# Nanobody variants against a tail assembly chaperone

The target is a tail assembly chaperone from Alphaproteobacteria.

Target sequence: MSSTKRIVLPPTHDVETVPFADGEEAWFWFSRCQLMRMDGARFVAGMVETPRPCDPDDVYRAVMDIYRQRLIGNPHLQVLGSYGEKLTPPDEYMREEQKDASLWRDALGRLAVALQKKGIVCKEEKRDE

Starting nanobody, numbered sequentially along the chain: QVQLVESGGGLVQAGGSLRLSCAASGRLFSLRTMAWFRQAPGKEREFVAAVTPIGNTNYADSVKGRFTISRDNAKNTVFLQMNSLKPEDTAVYYCAAAYTLSPNVGPEDVDYWGQGTQVTVSS

Predicted starting complex, target first:
């Protein structure tokens, strides 16, 4: 037992974590984290961040996994990137954004399913609102 | 508006190395795949390398093992380290920002092109 490798067995609950409500919340979280990397400065000490059950890059990798499975295509990736950069979803009530909104919903619905299986997104209940 | 400016091109002998840089200005590109393409005289612009927002890479078969793409998101800069250069690598090299998150980038995915920098590899 000469060296210790950091094997991918993270502790499941050393810190109480809160899964995301849906794929959109997870994607905007990743997008926000990625934008903060570009700024080179983080002010997390003055902000209370909800502890999440994954790293931001896990959300991105889930998107690329469903892309490799051909569940989403290049137009979906373009929409995820563009509106992730803006940190606002496409507006389905604007004619120019209706196709984007459809791709956005499709991509994030599939992302939500993938992340639910990993406990990163809460399982959606089947109920009328 | 995004502008991409390449630098680092030049004349080098076969077997030598060059490092290309691409500085982006304008809006943030942290959620875009960045790429290098090249075009030799009389030929079509061809894919060289791409790097995704989180560092996944893709390379053309002709450059694998010799070229390394990287990015510094904090500085909005993309690099192409070119080693073991061959005369066949002679081309104008273009930095590209693609509107996709995929490392598989075709020219149709590119919404911003740089002006290009000449790389000439002499025998």
């Amino acid at each position: 037992m000469s060296s210790t490798k950091r094997i991918v067995l993270p502790p499941t609950h050393d810190v109480e974590t809160v899964p995301f409500a849906d794929g959109e919340e997870a994607w905007f979280w990743f997008s926000r984290c990625q934008l903060m990397r570009m700024d080179g400065a983080r002010f997390v000490a003055g902000m209370v961040e909800t502890p999440r059950p994954c790293d931001p890059d896990d959300v991105y990798r889930a998107v690329m996994d469903i892309y490799r499975q051909r569940l989403i295509g290049n137009p979906h990736l373009q929409v995820l990137g563009s509106y992730g950069e803006k940190l606002t979803p496409p507006d389905e009530y604007m004619r120019e954004e209706q196709k984007d909104a459809s791709l956005w919903r499709d991509a994030l619905g599939r992302l939500a399913v993938a992340l639910q299986k990993k406990g990163i997104v809460c399982k959606e209940e089947k109920r009328d609102e | 508006q995004v502008q991409l400016v390449e630098s680092g091109g030049g004349l080098v002998q076969a077997g030598g190395s060059l490092r290309l840089s691409c500085a982006a200005s304008g809006r943030l590109f942290s959620l875009r795949t960045m790429a290098w393409f090249r075009q030799a005289p009389g030929k079509e612009r061809e894919f060289v390398a791409a790097v995704t927002p989180i560092g996944n890479t893709n390379y053309a078969d002709s450059v694998k093992g010799r070229f390394t793409i990287s990015r510094d998101n904090a500085k909005n800069t993309v690099f192409l380290q070119m080693n073991s250069l061959k005369p066949e690598d002679t081309a104008v090299y273009y930095c590209a920002a693609a509107y996709t998150l995929s490392p598989n980038v075709g020219p149709e995915d590119v919404d911003y092109w740089g002006q290009g920098t000449q790389v000439t590899v002499s025998s």

All structures and binding effects described here come from computation, and none was measured.

## 1. Asn104→Arg

With Asn104→Arg in CDR3, the nanobody was predicted to bind more weakly than the starting design, which remained the reference. Asn104 had made no stable contact with the target, so there was no obvious interaction to lose. The variant could not be placed reliably on the target, leaving the cause unclear.

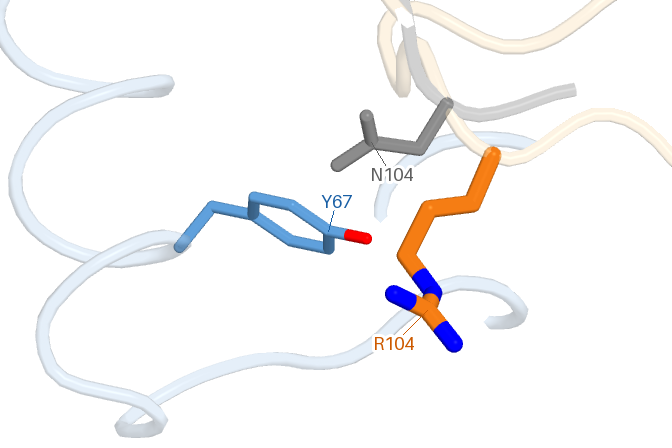
Asn104→Arg is shown with target Tyr67; in the close-ups, the old side chain is gray, the new one orange and the target's residues blue. Each close-up shows one of several predicted models, with close polar atoms joined by dashes; the discussion ignores those that don't recur across predictions.

## 2. Pro53→Gly/Ser102→Gly

The paired mutations Pro53→Gly/Ser102→Gly also weakened predicted binding and were dropped. In the reference, CDR2 Pro53 lay against target Tyr60 and made a backbone hydrogen bond to target Gln34, while CDR3 Ser102 rested on target Tyr67. The variant had no trustworthy binding geometry. Glycine removes side-chain surface and loosens a loop, which could have mattered at either site.

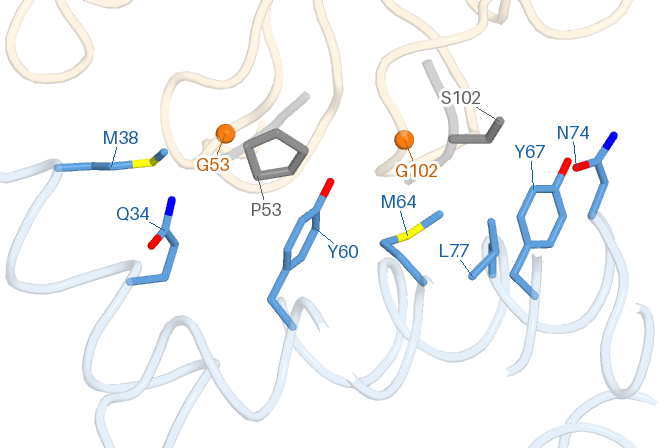
Pro53→Gly/Ser102→Gly is shown with target residues including Gln34, Tyr60 and Tyr67.

## 3. Pro103→Asp

Pro103→Asp in CDR3 was predicted to bind more tightly, and this variant became the reference. The proline had only grazed target Met64, and the aspartate found no consistent partner, although binder Ser30 gained contact with target Leu35. These contacts hardly explain the gain. Replacing the proline may have let the loop settle differently.

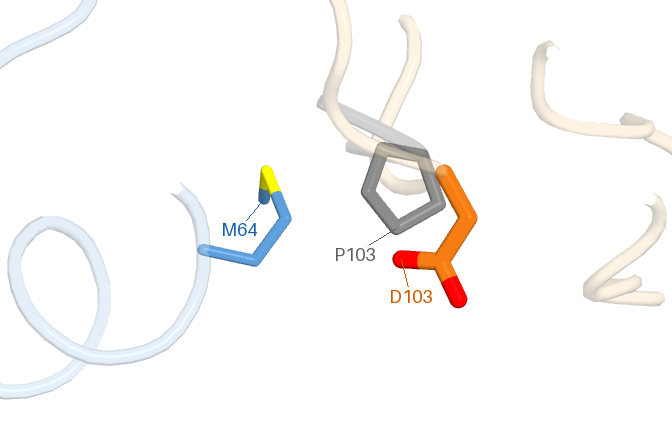
Pro103→Asp is shown with target Met64.

## 4. Pro53→Glu

Predicted binding became much weaker with Pro53→Glu, so the reference stood. The modelling gave no dependable arrangement of the complex. I would infer that a flexible, charged side chain was a poor substitute for the compact ring, which had both shaped CDR2 and fitted against target Tyr60.

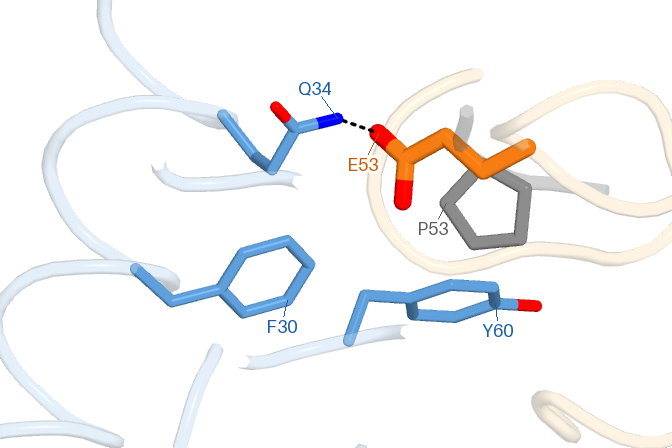
Pro53→Glu is shown with target Phe30, Gln34 and Tyr60.

## 5. Pro53→Thr/Ser102→Trp

The variant carrying Pro53→Thr/Ser102→Trp was predicted to bind far more weakly and was discarded. Its placement was too uncertain to show what became of the contacts with target Gln34, Tyr60 and Tyr67. The tryptophan may have been too large for the serine's place, but loss of the proline could have been enough, since every replacement at binder position 53 so far had accompanied a decline.

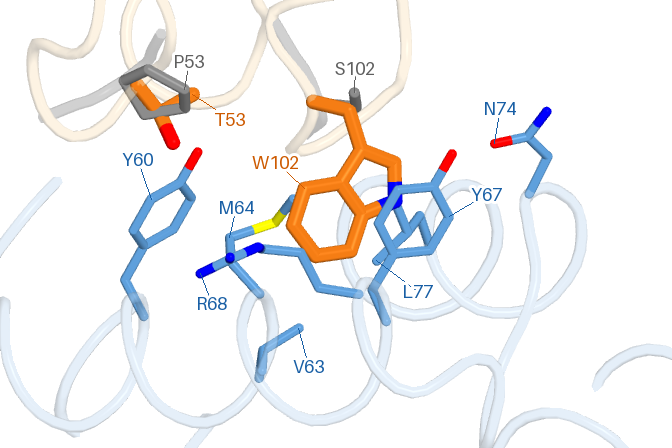
Pro53→Thr/Ser102→Trp is shown with target residues including Tyr60, Met64 and Tyr67, with the variant laid onto the earlier design's pose.

## 6. Leu31→Trp

Leu31→Trp in CDR1 gave weaker predicted binding and was not kept. The leucine had nestled among target Phe30, Ser31, Gln34, Gly84 and Glu85. Tryptophan reached additional residues, including target Trp27 and Leu35, but the nanobody shifted on the target.

Binder Ser30 lost its backbone hydrogen bond to target Gln34 and its contact with Leu35, and binder Arg32 lost a salt bridge to target Glu85. The large ring apparently fitted only at its neighbours' expense.

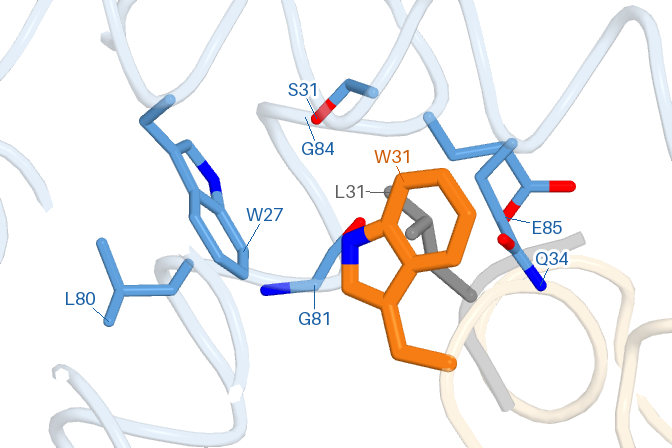
Leu31→Trp is shown with target residues including Trp27, Ser31, Gln34 and Glu85.

## 7. Leu28→Phe

The Leu28→Phe variant was predicted to bind more tightly and took over as the reference. At this CDR1 position, leucine had just brushed target Glu85, whereas phenylalanine lay against target Met38 and Asp39. An aromatic ring is a good partner for methionine, and the added surface plausibly outweighed the loss of contact between binder Ser30 and target Leu35.

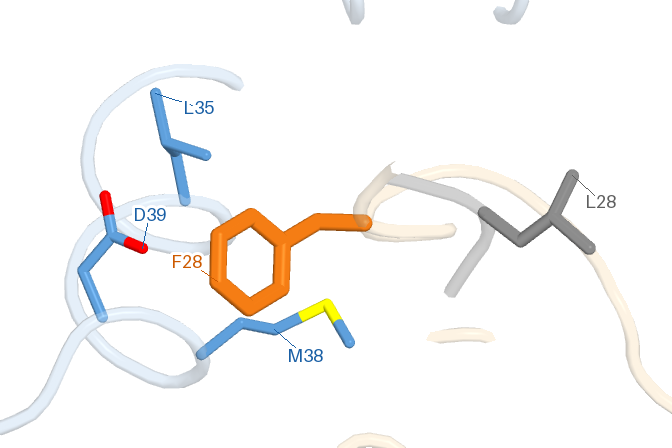
Leu28→Phe is shown with target Leu35, Met38 and Asp39.

## 8. Thr52→Glu/Leu101→Phe

Together, Thr52→Glu/Leu101→Phe tightened predicted binding, and both were carried into the new reference. In CDR2, Thr52 had scarcely reached target Tyr60, while the longer glutamate lay against it and formed a hydrogen bond. In CDR3, Leu101 had touched target Trp27, Tyr60 and Leu77. Phenylalanine gave up Trp27 and a backbone hydrogen bond to Tyr60, but spread across Tyr60, Val63, Met64, Tyr67 and Leu77, a hydrophobic patch well suited to a flat ring.

Elsewhere, binder Phe29 gained a backbone hydrogen bond to target Glu85, and binder Tyr99 met target Gly81 and Ser82. Either mutation, or both, could have produced the gain.

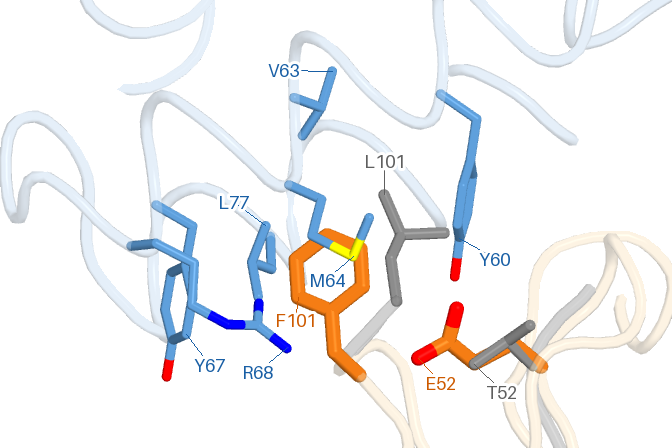
Thr52→Glu/Leu101→Phe is shown with target residues including Tyr60, Val63, Met64, Tyr67 and Leu77, with the old binder laid onto the new pose.

## 9. Phe28→Leu

The reversion Phe28→Leu left predicted binding about the same, and the phenylalanine stayed. In the current reference, its ring rested on target Glu85 instead of Met38, and the leucine made only glancing contact there. Binder Phe29 lost its backbone bond to Glu85 and binder Ser30 its packing against target Gln34, while binder Asn104 gained a hydrogen bond to target Asn74. The earlier advantage of Phe28 seems to have depended on the rest of the interface.

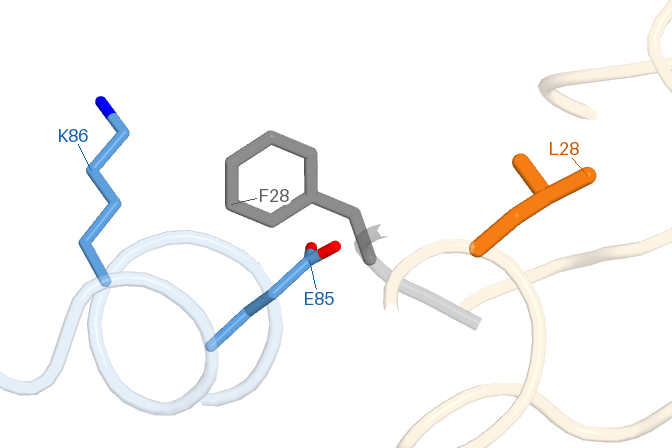
Phe28→Leu is shown with target Glu85 and Lys86.

## 10. Leu31→His/Asn104→Arg

Leu31→His/Asn104→Arg was predicted to bind about as tightly as the reference, which was retained. Histidine stayed against target Gly81, Gly84 and Glu85, reached Trp27 and hydrogen-bonded to target Ser31, but gave up Phe30 and Gln34. Binder residues 28 to 31 lost packing or backbone bonds to Glu85, while binder Arg27 picked up target Leu35.

Asn104 had by now acquired a hydrogen bond to target Tyr67. Arginine lay against that ring instead, bringing its positive charge close to target Arg68. Gains and losses may have cancelled, though the two mutations cannot be judged separately.

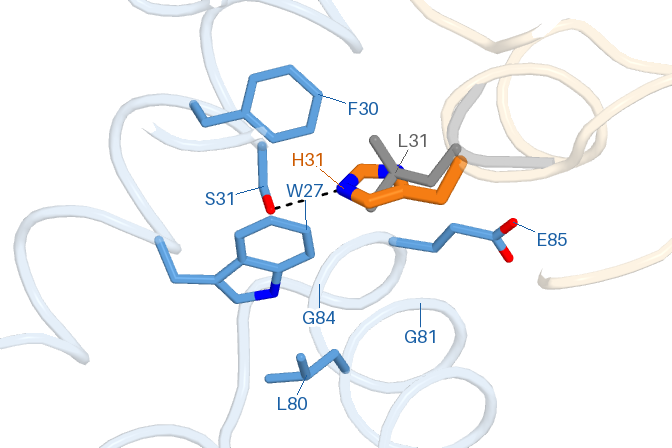
Leu31→His is shown with target residues including Trp27, Ser31, Gly81 and Glu85.

## 11. Ile54→Tyr

A large drop in predicted binding followed Ile54→Tyr in CDR2, and it was rejected. Isoleucine had fitted against target Phe30, Asp57, Tyr60 and Arg61. Tyrosine left Arg61, extended to Arg37 and Pro56, and made a hydrogen bond to Gln34.

Meanwhile, binder Pro53 lost its backbone bond to target Gln34, and binder Phe29 and Ser30 lost theirs to target Glu85. The longer side chain probably disturbed the seating of both CDR1 and CDR2.

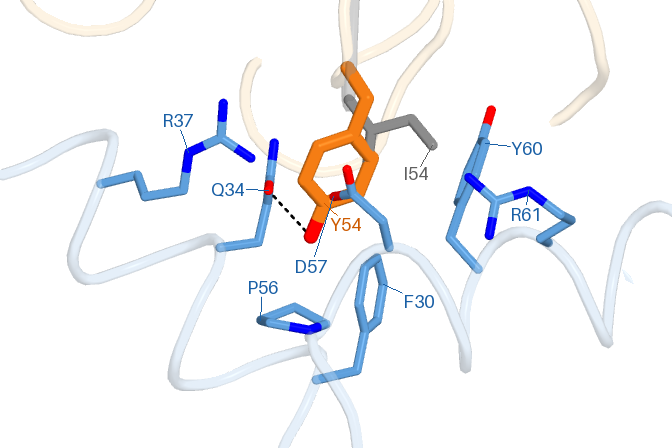
Ile54→Tyr is shown with target residues including Phe30, Gln34, Arg37, Asp57 and Tyr60.

## 12. Phe28→Leu/Ser30→Ile

Predicted binding was essentially unchanged by Phe28→Leu/Ser30→Ile, so neither mutation was adopted. Leu28 made no lasting contact. Like the serine, Ile30 lay against target Gln34, Leu35 and Met38 and kept the backbone bond to Gln34, but it exchanged a backbone bond to Glu85 for simple packing. Binder Leu31 also lost its backbone bond to Glu85, and binder Tyr99 its packing there. Since the reversion alone had been neutral, position 30 appeared to tolerate isoleucine without profiting from it.

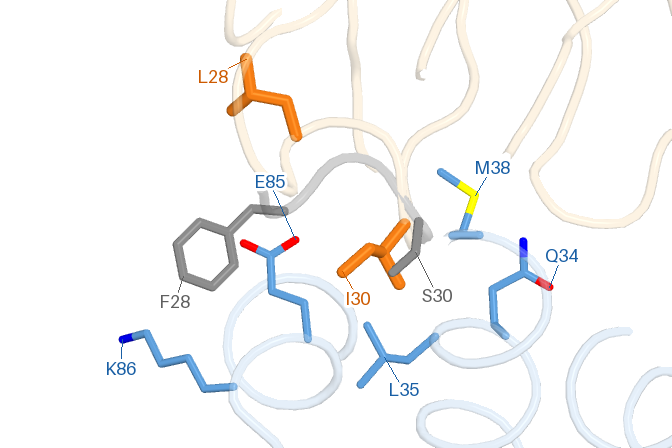
Phe28→Leu/Ser30→Ile is shown with target residues including Gln34, Leu35, Met38 and Glu85.

## 13. Leu31→Asp

With Leu31→Asp, the nanobody was predicted to bind much more weakly, and the leucine was kept. Aspartate made a hydrogen bond to target Ser31 but lost all of the leucine's packing. Binder Phe28, Phe29 and Tyr99 also lost interactions with target Glu85. A short, negative side chain would fill this site poorly and could repel Glu85, which may explain why the variant with the larger, mostly neutral histidine had fared better.

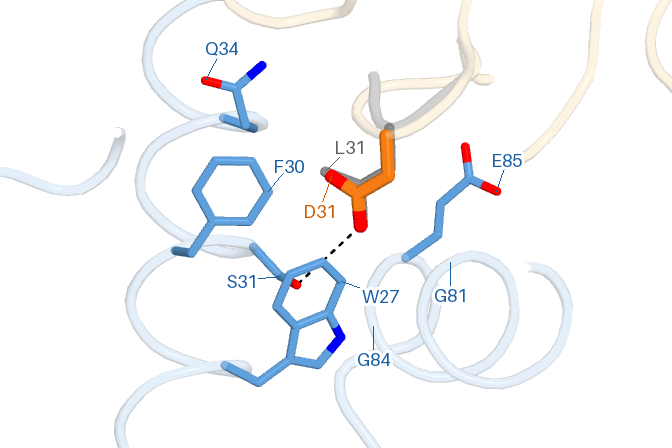
Leu31→Asp is shown with target residues including Phe30, Ser31, Gln34 and Glu85.

## 14. Phe29→Ser/Phe101→Ala

Phe29→Ser/Phe101→Ala was predicted to bind more weakly, leaving the reference in place. Ser29 lacked the backbone bond to target Glu85 and only skimmed Gln78 and Gly81. Ala101 left the hydrophobic patch around target Met64 and Tyr67, making just a faint contact with Arg68. Other CDR1 interactions with target Gln34 and Glu85 went too. Uncovering the patch was a likely cost, although the change in CDR1 may have contributed.

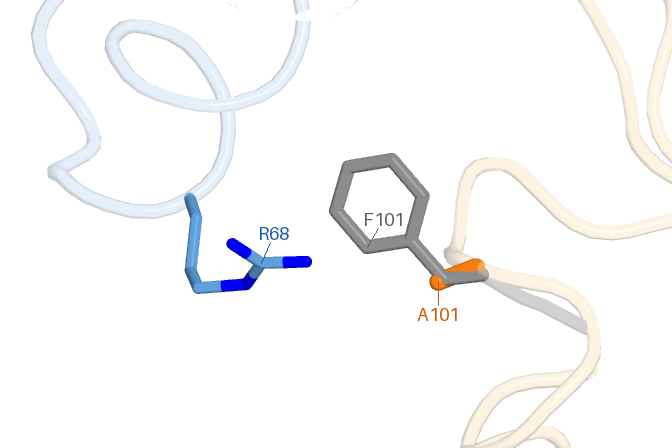
Phe101→Ala is shown with target Arg68, with the old binder laid onto the new pose.

## 15. Pro53→Glu

On the current reference, Pro53→Glu again gave far weaker predicted binding and was set aside. This time the contacts could be read. Glutamate still touched target Gln34 but lost the backbone bond to it and the contact with Tyr60. Binder Ser30 lost its backbone bonds to target Gln34 and Glu85, and binder Phe29 its bond to Glu85. This supported the idea that the proline held CDR2 in a shape that also let CDR1 sit closely.

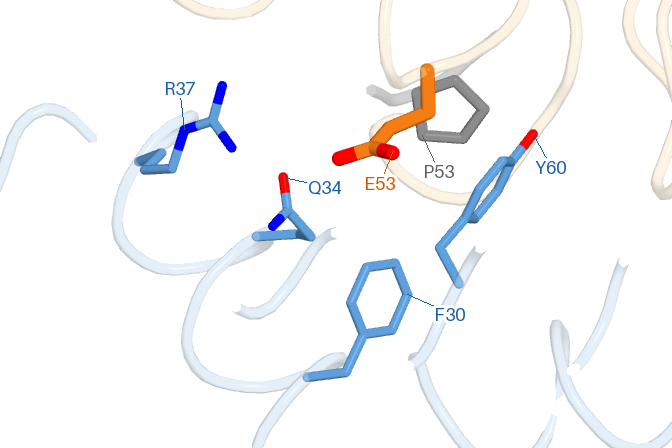
Pro53→Glu is shown with target Phe30, Gln34, Arg37 and Tyr60.

## 16. Tyr99→Phe

The Tyr99→Phe variant in CDR3 was predicted to bind much more weakly and was not carried forward. Both rings lay against target Gln78, Gly81, Ser82 and Glu85, but phenylalanine lacks the hydroxyl, and the hydrogen bond to Glu85 disappeared. Binder Phe28 also lost contact with that glutamate. With the ring's own packing preserved, the missing bond was the likeliest cause.

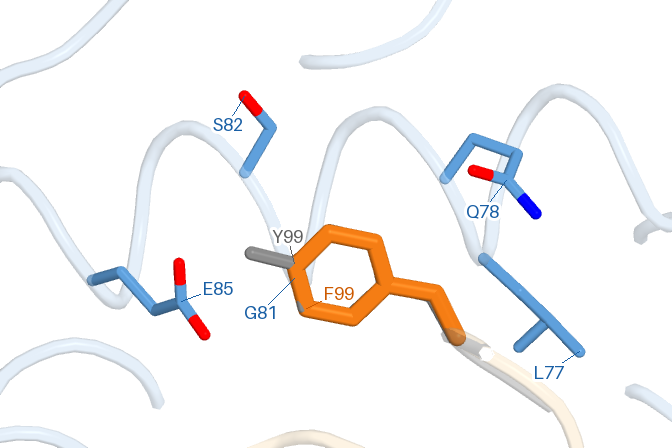
Tyr99→Phe is shown with target Leu77, Gln78, Gly81, Ser82 and Glu85.

## The final design

The best design was the reference established by variant 8, carrying Leu28→Phe/Thr52→Glu/Leu101→Phe/Pro103→Asp. It was predicted to bind far more tightly than the starting nanobody, with a confidently modelled interface.

Final sequence: QVQLVESGGGLVQAGGSLRLSCAASGRFFSLRTMAWFRQAPGKEREFVAAVEPIGNTNYADSVKGRFTISRDNAKNTVFLQMNSLKPEDTAVYYCAAAYTFSDNVGPEDVDYWGQGTQVTVSS

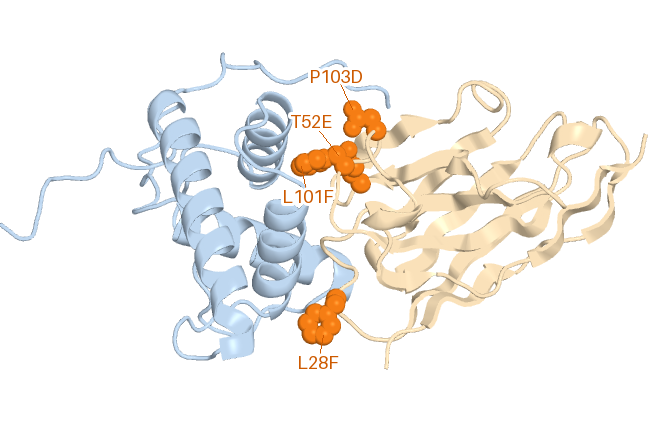
The whole final complex is shown with the target in pale blue, the binder in pale orange and the side chains that differ from the start as orange spheres.

## What this target wants from a binder

The predictions favor a binder that surrounds target Glu85 with polar partners: the backbone of binder residues 29 to 31, the positive charge of Arg32 and the hydroxyl of Tyr99. Target Gln34 takes backbone hydrogen bonds from binder Ser30 and Pro53. Between these anchors, binder position 31 suits a medium-sized, uncharged side chain such as leucine, while CDR2 favors proline at 53 and a compact hydrophobic residue at 54.

The target's patch of Tyr60, Val63, Met64, Tyr67 and Leu77 appears to suit an aromatic ring at binder position 101, with Glu52 hydrogen-bonding to Tyr60, although those two were only introduced together. At the patch's edge, binder Asp103 formed a salt bridge with target Arg68 in the final model, and binder Asn104 bonded to Tyr67. Binder positions 28 and 30 look more permissive.

The predictions argue against replacing binder Pro53, removing the Tyr99 hydroxyl, putting a negative charge at 31, or placing bulky rings such as tryptophan at 31 and tyrosine at 54. Those larger side chains reached more of the target, but at the expense of the hydrogen bonds and charge pairing around Gln34 and Glu85.